# Designing an antibody Fv against a phasin

The target is a phasin family protein from Rhodobacterales, or possibly one domain of it. Phasins coat the polyester storage granules of bacteria.

Target sequence: MGRSKTDTGAGSATATTMAGGPEAMRAWQAVFSESTRFISDRLQQDLETQKAMLACKTPAELLQVQAEFYKTAMDQYAKEAAHLYELMSKATESSLKQAGTAFSRGYDDVPL

The binding site is helical and mixes charged, polar and hydrophobic side chains. The binder is an antibody Fv, made of heavy and light variable domains.

Starting design: VH: EVKLQESGPSLVKPSQTLSLTCSVTGDSITYGRWSWIRQFPGNRLEYMGFVQYARYAEYNPSLKSRISITRDTSKNQYYLDLNSVTTEDTAVYYCANNRLEYWGQGTTVTVSS VL: DIELTQSPATLSVTPGNSVSISCRASQSVELLLGIHLLFWYQQKSHESPRLLIKYANELESGIPSRFSGSGSGTDFTLSINSVETEDLAVYFCQQSYDDPWTFGGGTKLEIK

Here is the predicted structure of the unmutated complex.
């Protein structure tokens, strides 16, 4: 092909970047999978905590269950936020890498 | 990395109490549910029960009158007590974390006169 | 109690072939929106059970991709594509939907 695969130049390179290549797609799939896992884990723990709260016989027991629940949840949300940030950063870097590659090819082929 | 290790006697006489300790490293037992599971000869697994929070525990109904699971957060250990054992309680006993993701190596307990 | 029925009890296979192991629950183990509290474990001789599959279909970190899980509601399947000799083990399903948590009776995989 004498013309670039990106006959629309910047538009084609941008579309490839935004849709992502195989590397970028796998990176965003990792973000989705981790998010689903975390939601599933949190939902199960929330339901287990509801059972524990219903089993409480005194206000002191209830407060203790709530305190331990909150400490666990806060720790898990903090760790998950850091984990997701790392995964999203990798996905963003993969998307930008694909954009740079596609843009460079399209740019080189586009007549000025 | 979470590690669990069972300890206790390998031989217990009928009618006595089986007492086991699970020592946990790499995570705090203060949070989440901490489980005991046993495996009979022939591979059948039975979930025995758990401890969660300061004193909340639930037990398999098949064991409810004989079993107690407690914890000591200062030692990061939790315990199994099974009363009035019989030869049918001969099994490998495991401790495991909240999601049964990490298991101890197991300890074989034989109940025999 | 939720009863988990595994079949077959014993399975013999030549390395390189694929197998499937069934787990049927006496009631649904679906928590929410396709999230199933059904788990698969591998136990090799003289070892503790090892988690393979979470939430019916999520591969645990570090587990070979030849393992996969599927199913919904009450019917679940563990699949092993291209069985290897190190896959000699007993396989268990386990539910965390309702207390007491229960295990399937196990499926012994033998390598011919």
């Amino acid at each position: 092909m004498g013309r670039s695969k990106t006959d629309t130049g910047a538009g084609s390179a941008t579309a490839t970047t935004m849709a992502g290549g195989p590397e970028a797609m796998r990176a965003w799939q990792a973000v989705f999978s981790e998010s689903t896992r975390f939601i599933s884990d949190r939902l199960q723990q929330d339901l287990e905590t509801q059972k524990a709260m219903l089993a409480c016989k005194t206000p002191a027991e209830l407060l203790q269950v709530q305190a331990e629940f909150y400490k666990t949840a806060m720790d898990q949300y903090a760790k998950e936020a850091a984990h997701l940030y790392e995964l999203m950063s990798k996905a963003t870097e993969s998307s930008l890498k694909q954009a740079g590659t596609a843009f460079s090819r399209g740019y080189d082929d586009v007549p000025l | 990395e979470v590690k669990l290790q069972e300890s206790g006697p390998s031989l217990v006489k009928p009618s006595q109490t089986l007492s086991l300790t699970c020592s946990v490293t790499g995570d705090s037992i203060t949070y989440g549910r901490w489980s005991w599971i046993r495996q009979f000869p022939g591979n059948r697994l039975e979930y025995m029960g758990f401890v969660q929070y300061a004193r909340y525990a639930e037990y398999n109904p098949s064991l409810k009158s004989r079993i107690s699971i407690t914890r000591d957060t200062s030692k990061n250990q939790y315990y199994l007590d099974l009363n009035s054992v019989t030869t049918e309680d001969t099994a490998v006993y495991y401790c495991a974390n909240n999601r049964l993701e990490y298991w101890g190596q197991g300890t074989t307990v034989t109940v025999s006169s | 109690d939720i009863e988990l029925t595994q079949s077959p009890a014993t399975l013999s296979v030549t390395p390189g072939n694929s197998v499937s192991i069934s787990c049927r629950a006496s009631q649904s183990v679906e928590l929410l929106l396709g999230i199933h509290l059904l788990f698969w474990y591998q136990q090799k001789s003289h070892e503790s059970p090892r988690l393979l599959i979470k939430y019916a279909n999520e591969l645990e970190s570090g587990i070979p991709s030849r393992f996969s899980g599927s199913g919904s509601g009450t019917d679940f399947t563990l699949s092993i594509n291209s069985v290897e000799t190190e896959d000699l083990a007993v396989y268990f399903c386990q539910q965390s939907y309702d207390d007491p948590w229960t295990f399937g009776g196990g499926t012994k995989l033998e390598i011919k």

Residues are numbered sequentially along each chain shown, without an antibody numbering scheme. At the start, the light chain's contacts run from target S40 to K51, while the heavy chain lies mainly against target T49 to A55 and E61 to T72.

All structures and outcomes here are computed, not measured. Each trial edits the baseline, the best design so far, and is compared with it.

## Trial 1: heavy Y53Q + light Y55N

The heavy Y53Q + light Y55N variant shows poorer predicted binding. In the baseline, heavy Y53 in CDR-H2 hydrogen-bonds to target T49 and rests against target A52, V65 and E68. Light Y55 in CDR-L2 touches target S40 and hydrogen-bonds to target D41.

The amides keep some polarity but give up the broad aromatic surfaces, which may explain the decline. The variant cannot be placed reliably on the target, so its contacts are unknown. Neither edit is kept.

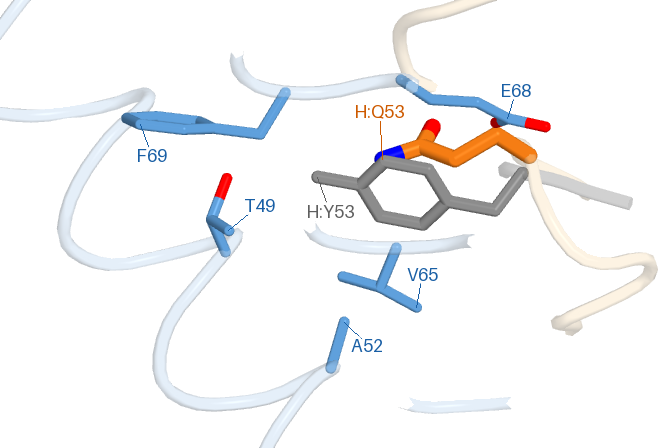
Heavy Y53Q, with the variant laid onto the earlier pose, shows the old side chain in gray, the new one in orange and target T49, A52, V65, E68 and F69 in blue. These views use one predicted model apiece and draw its polar contacts as dashes; some don't hold up in repeat predictions, and the text doesn't count them.

## Trial 2: light L37R + light E58D

Introducing light L37R + light E58D is predicted to raise binding to the target. Light L37 in CDR-L1 offers only packing against target Q44. Arginine keeps that contact, hydrogen-bonds to target S40 and Q44, and forms a salt bridge with target D41. In CDR-L2, light E58 grazes target R37, whereas the shorter aspartate makes no lasting contact.

Matching a polar, acidic patch with arginine is the likelier source of the gain, although the edits are not tested separately. Both enter the baseline.

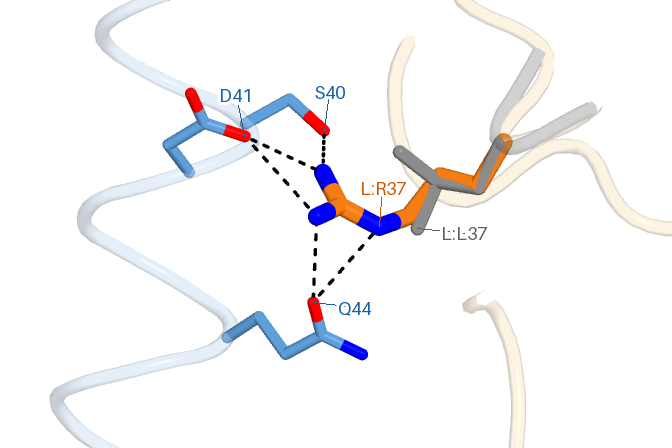
Light L37R is shown beside target S40, D41 and Q44, with the old binder laid onto the new pose.

## Trial 3: light I35V

Predicted binding after light I35V is better than that of the baseline. Both side chains at this CDR-L1 position lie against target T36, R37 and S40, so the local contacts do not explain the gain.

Elsewhere, light D58 now forms a salt bridge with target R37, and heavy R99 is no longer close to that same positive charge. Removing one methylene group may let the Fv settle into a more favorable position. The edit is carried forward.

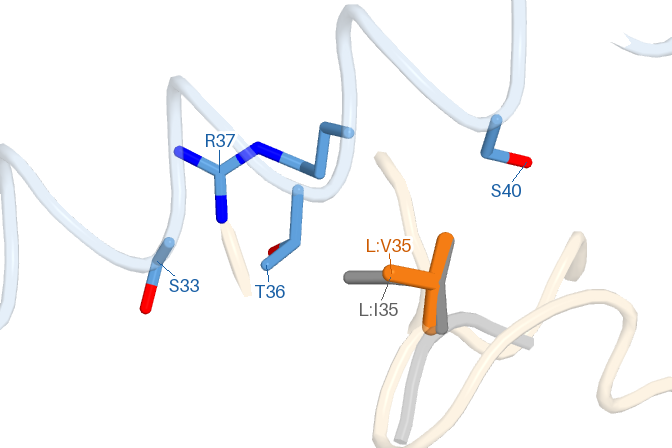
Light I35V is shown with target S33, T36, R37 and S40.

## Trial 4: light Y55T

Light Y55T appears, in the prediction, to impair binding. Tyrosine lies against target R37 and hydrogen-bonds to target D41. Threonine keeps the packing but loses the bond, presumably because its hydroxyl sits too near the backbone to reach. Light K54 also comes close to the like charge of target R37. The baseline keeps its tyrosine.

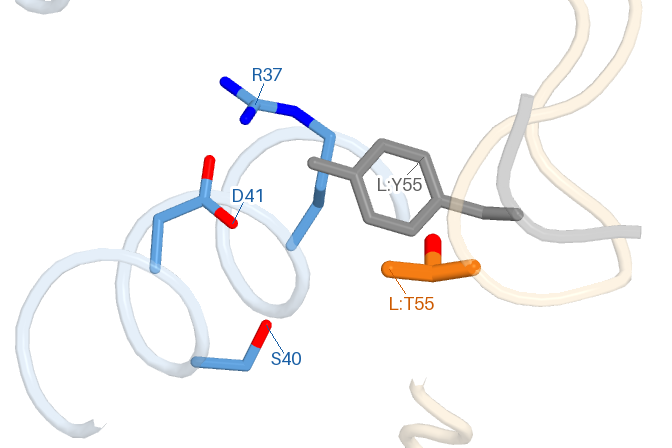
Light Y55T is shown with target R37, S40 and D41.

## Trial 5: heavy Y56S + light L32V

Judged against the baseline, heavy Y56S + light L32V confers diminished predicted binding. Heavy Y56 in CDR-H2 covers target K51, A52 and A55, while serine only brushes A52. In CDR-L1, valine at light 32 keeps the leucine's contacts with target I39 and S40 but loses target T36.

Small alanines leave room for a ring to lie against a helix, so removing the tyrosine is plausibly costly. This trial cannot apportion the loss, and both edits are dropped.

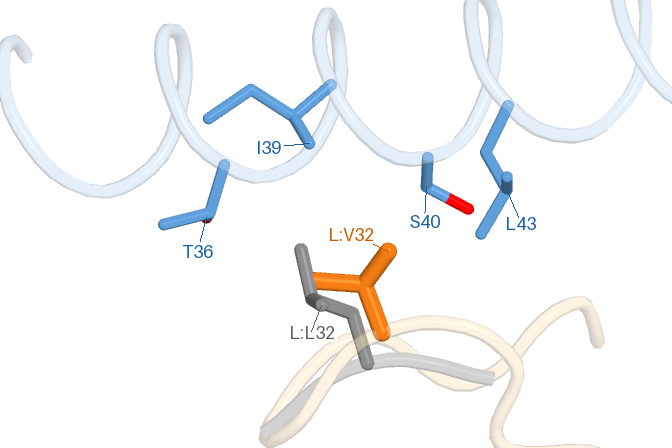
Light L32V is shown with target T36, I39, S40 and L43.

## Trial 6: light R37L + light Y97L

The light R37L + light Y97L variant shows much poorer predicted binding. Restoring leucine at light 37 removes the hydrogen bonds to target S40 and Q44 and the salt bridge with target D41, leaving only packing on Q44. In CDR-L3, light Y97 has a backbone hydrogen bond with target Q44, which its replacement hardly contacts.

The bridge from light D58 to target R37 also disappears. Together the edits seem to dismantle the polar network on this helix, and neither is retained.

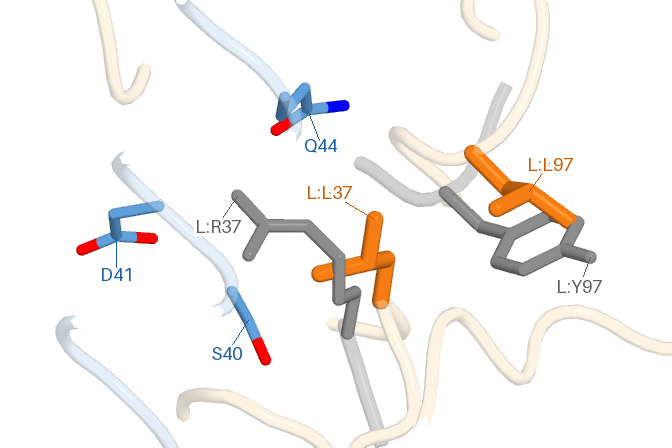
Light R37L + light Y97L is shown with target S40, D41 and Q44.

## Trial 7: heavy Y53W + light D58T

Introducing heavy Y53W + light D58T is expected to lower binding sharply. Tryptophan still meets target T49, V65 and E68, but loses the tyrosine's hydrogen bond to T49 and its packing on target A52 and F69. Light T58 exchanges the salt bridge with target R37 for a hydrogen bond.

Heavy E58 also loses its bridge to target K51. The larger ring may fit poorly and disturb CDR-H2, though the lost light-chain charge could contribute. The baseline stands.

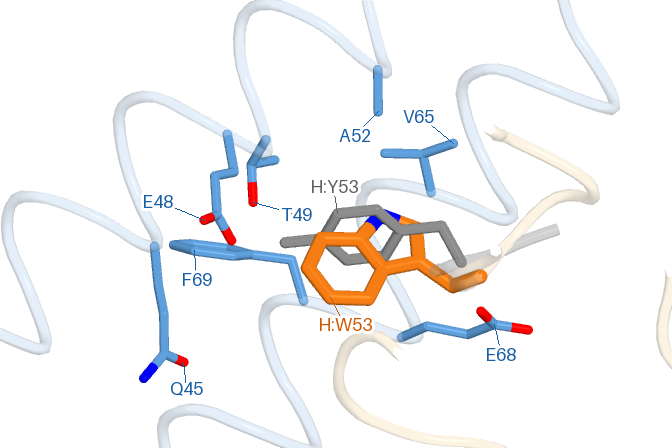
Heavy Y53W is shown with target Q45, E48, T49, A52, V65, E68 and F69.

## Trial 8: heavy Q52F

Predicted binding after heavy Q52F exceeds that of the baseline. Glutamine at this CDR-H2 position scarcely reaches target E48, whereas phenylalanine packs against target E48, T49 and A52. Even charged and polar residues have nonpolar carbon atoms, and the ring probably gains by covering them.

Neighboring heavy Y53 gives up target A52 and moves its hydrogen bond from target T49 to T72. Heavy A54 gains a backbone hydrogen bond with target E68. The edit joins the baseline.

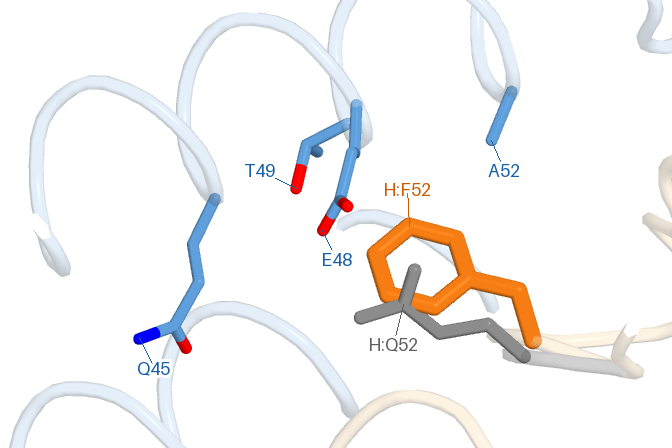
Heavy Q52F is shown with target Q45, E48, T49 and A52.

## Trial 9: light L32A

Light L32A appears to have little effect on predicted binding. Alanine keeps the contact with target S40 and loses target I39, which light L33 now touches instead. The loop seems able to compensate for a smaller side chain. This points to heavy Y56S as the costlier edit in trial 5, although the baseline has since changed. Light L32 stays.

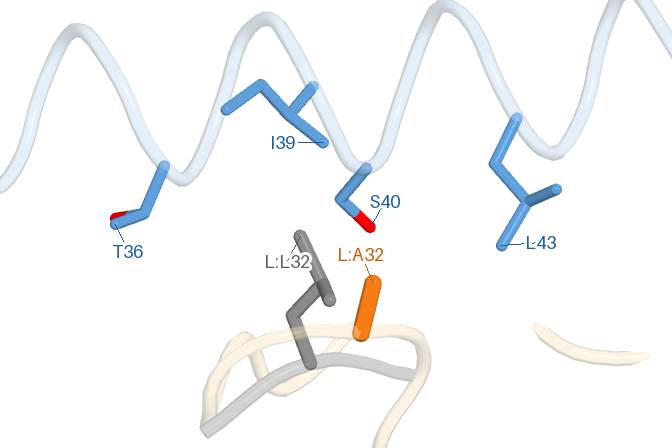
Light L32A is shown with target T36, I39, S40 and L43.

## Trial 10: heavy Y53V + light D58Q

Relative to the baseline, heavy Y53V + light D58Q confers greatly diminished predicted binding. Valine reaches target V65 and E68 but loses target T49, F69 and T72. Neutral light Q58 cannot form the salt bridge and only skims target S33 and R37.

Heavy A54 also loses its backbone bond with target E68, and heavy R99 again approaches target R37. Lost packing and less favorable charge pairing may both matter. The edits are discarded.

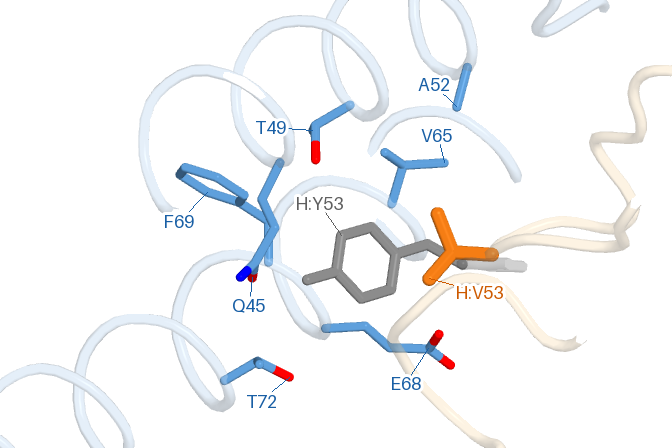
Heavy Y53V is shown with target Q45, T49, A52, V65, E68, F69 and T72.

## Trial 11: heavy Y53D

The heavy Y53D variant shows weaker predicted binding. The tyrosine spans target T49, V65, E68, F69 and T72, whereas aspartate makes only glancing contact with target A52 and V65. Heavy A54 loses its contacts with target Q64 and E68.

This single edit shows that the position matters in its own right. A short, negative side chain probably suits neither the hydrophobic surface nor the nearby target E68. Tyrosine remains.

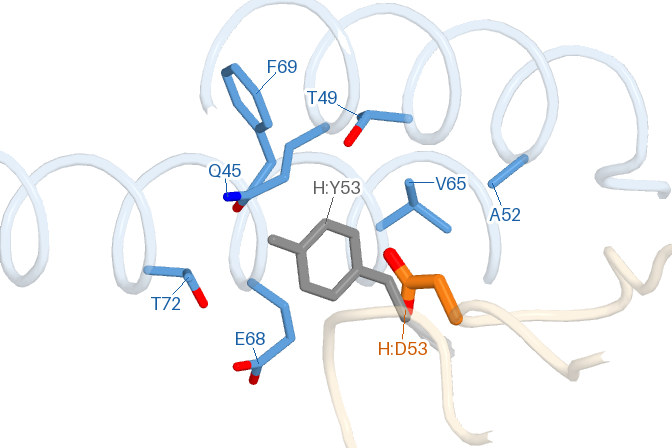
Heavy Y53D is shown with target Q45, T49, A52, V65, E68, F69 and T72.

## Trial 12: heavy F52L + light D58E

Introducing heavy F52L + light D58E is predicted to reduce binding. Leucine touches target E48 but loses T49 and A52, and heavy Y53 switches its hydrogen bond back from target T72 to T49. Light E58 preserves the bridge to target R37 but comes near the negative target E34.

Both edits are chemically conservative, yet reduced coverage and added repulsion are each plausible costs. Neither is adopted.

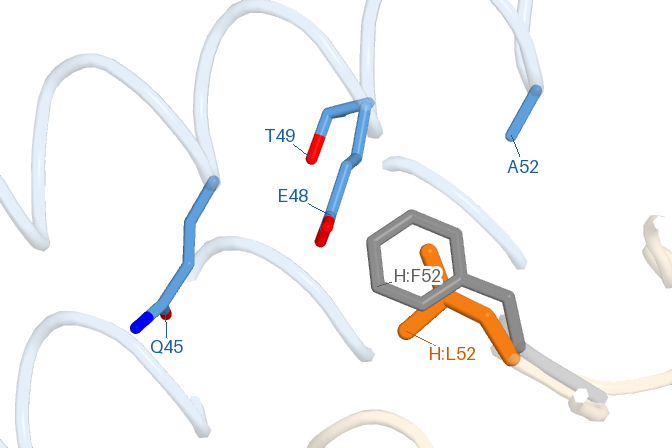
Heavy F52L is shown with target Q45, E48, T49 and A52.

## Trial 13: light R37Y

Predicted binding after light R37Y is on par with that of the baseline. Tyrosine gives up the salt bridge with target D41 and the hydrogen bond to target Q44. In exchange, it hydrogen-bonds to target S40 and D41, including their backbone, and packs against S40 and Q44. Light D58 loses its bridge to target R37.

Positive charge therefore seems optional at light 37 if a long side chain can still donate hydrogen bonds. The baseline keeps arginine.

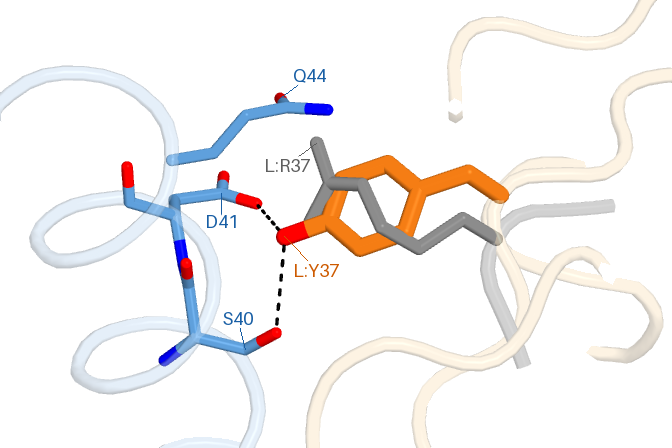
Light R37Y is shown with target S40, D41 and Q44.

## Trial 14: heavy T30K

Heavy T30K appears to leave predicted binding about the same. Threonine and lysine at this CDR-H1 position both pack against target E68. No new salt bridge forms, perhaps because heavy R71 in the framework already pairs with that glutamate. The edit is not carried forward.

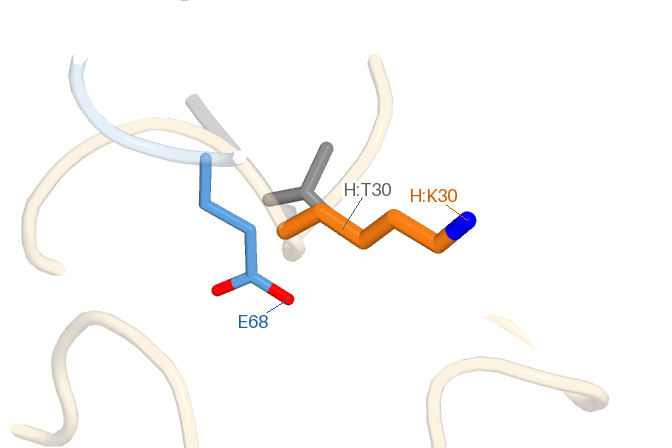
Heavy T30K is shown with target E68.

## Trial 15: heavy Y53F

Compared with the baseline, heavy Y53F confers no clear change in predicted binding. Removing the hydroxyl costs the hydrogen bond to target T72 and the contact with target T49, but the ring still lies against target V65, E68, F69 and T72.

Given the poorer variants carrying glutamine, tryptophan, valine or aspartate here, a six-membered aromatic ring seems to be the useful feature. Of those four, only aspartate is tested alone. The baseline is unchanged.

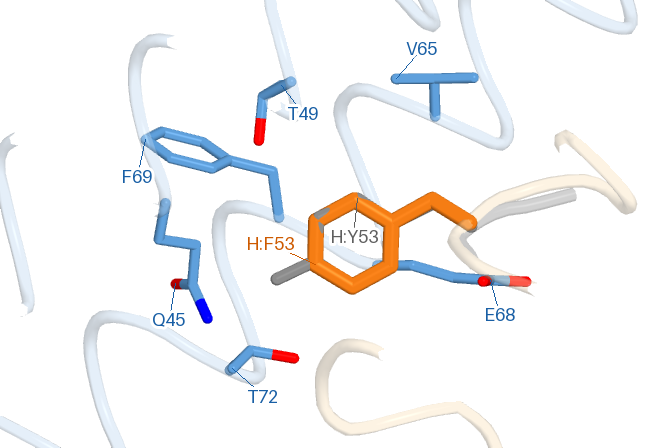
Heavy Y53F is shown with target Q45, T49, V65, E68, F69 and T72.

## Trial 16: heavy A54G

The heavy A54G variant shows essentially unchanged predicted binding. Glycine loses the contact with target Q64 but keeps the backbone hydrogen bond with target E68. Heavy Y31 trades target K71 for D75 and Q76. The methyl group seems to add little, and alanine is retained.

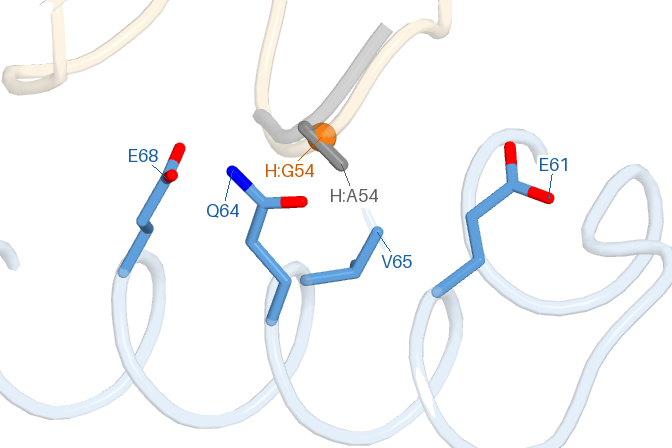
Heavy A54G is shown with target E61, Q64, V65 and E68.

## What the target wants from a binder

The best design carries heavy Q52F + light I35V + light L37R + light E58D. Its predicted binding is far better than that of the starting design, and its interface is modelled with confidence.

Final design: VH: EVKLQESGPSLVKPSQTLSLTCSVTGDSITYGRWSWIRQFPGNRLEYMGFVFYARYAEYNPSLKSRISITRDTSKNQYYLDLNSVTTEDTAVYYCANNRLEYWGQGTTVTVSS VL: DIELTQSPATLSVTPGNSVSISCRASQSVELLLGVHRLFWYQQKSHESPRLLIKYANDLESGIPSRFSGSGSGTDFTLSINSVETEDLAVYFCQQSYDDPWTFGGGTKLEIK

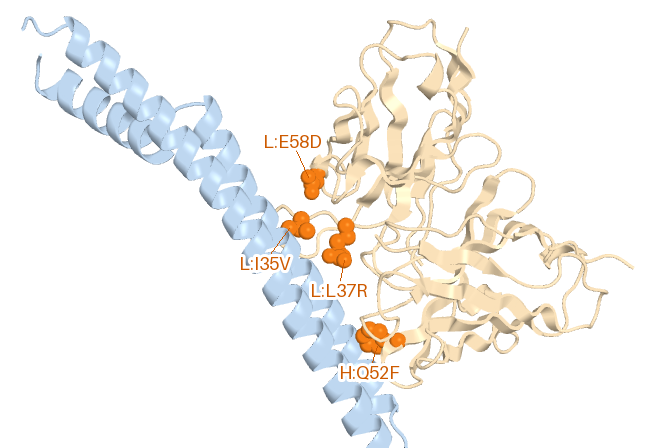
The whole final complex is shown with the target in pale blue, the binder in pale orange and the side chains that differ from the start as orange spheres.

On the heavy chain, the predictions favor aromatic packing from CDR-H2. Phenylalanine at heavy 52 covers target E48, T49 and A52, and tyrosine or phenylalanine at heavy 53 covers target V65, E68, F69 and T72. Tyrosine at heavy 56 also looks useful, though the evidence comes from a paired edit.

On the light chain, they favor long hydrogen-bond donors facing target S40, D41 and Q44: arginine or tyrosine at light 37, and tyrosine at light 55. Valine is preferred to isoleucine at light 35. Aspartate at light 58 complements target R37, but its contribution is never isolated. Salt bridges from heavy R33, R55, E58, R71 and R99 and light D99 complete the modelled interface and remain untested by edits.

The predictions tolerate the single edits at heavy 30, heavy 54 and light 32 without rewarding them. They discourage aspartate at heavy 53 and a short side chain at light 55. Less certainly, since these edits come in pairs, they also discourage leucine at light 37, shrinking the CDR-H2 aromatics and enlarging heavy 53 to tryptophan.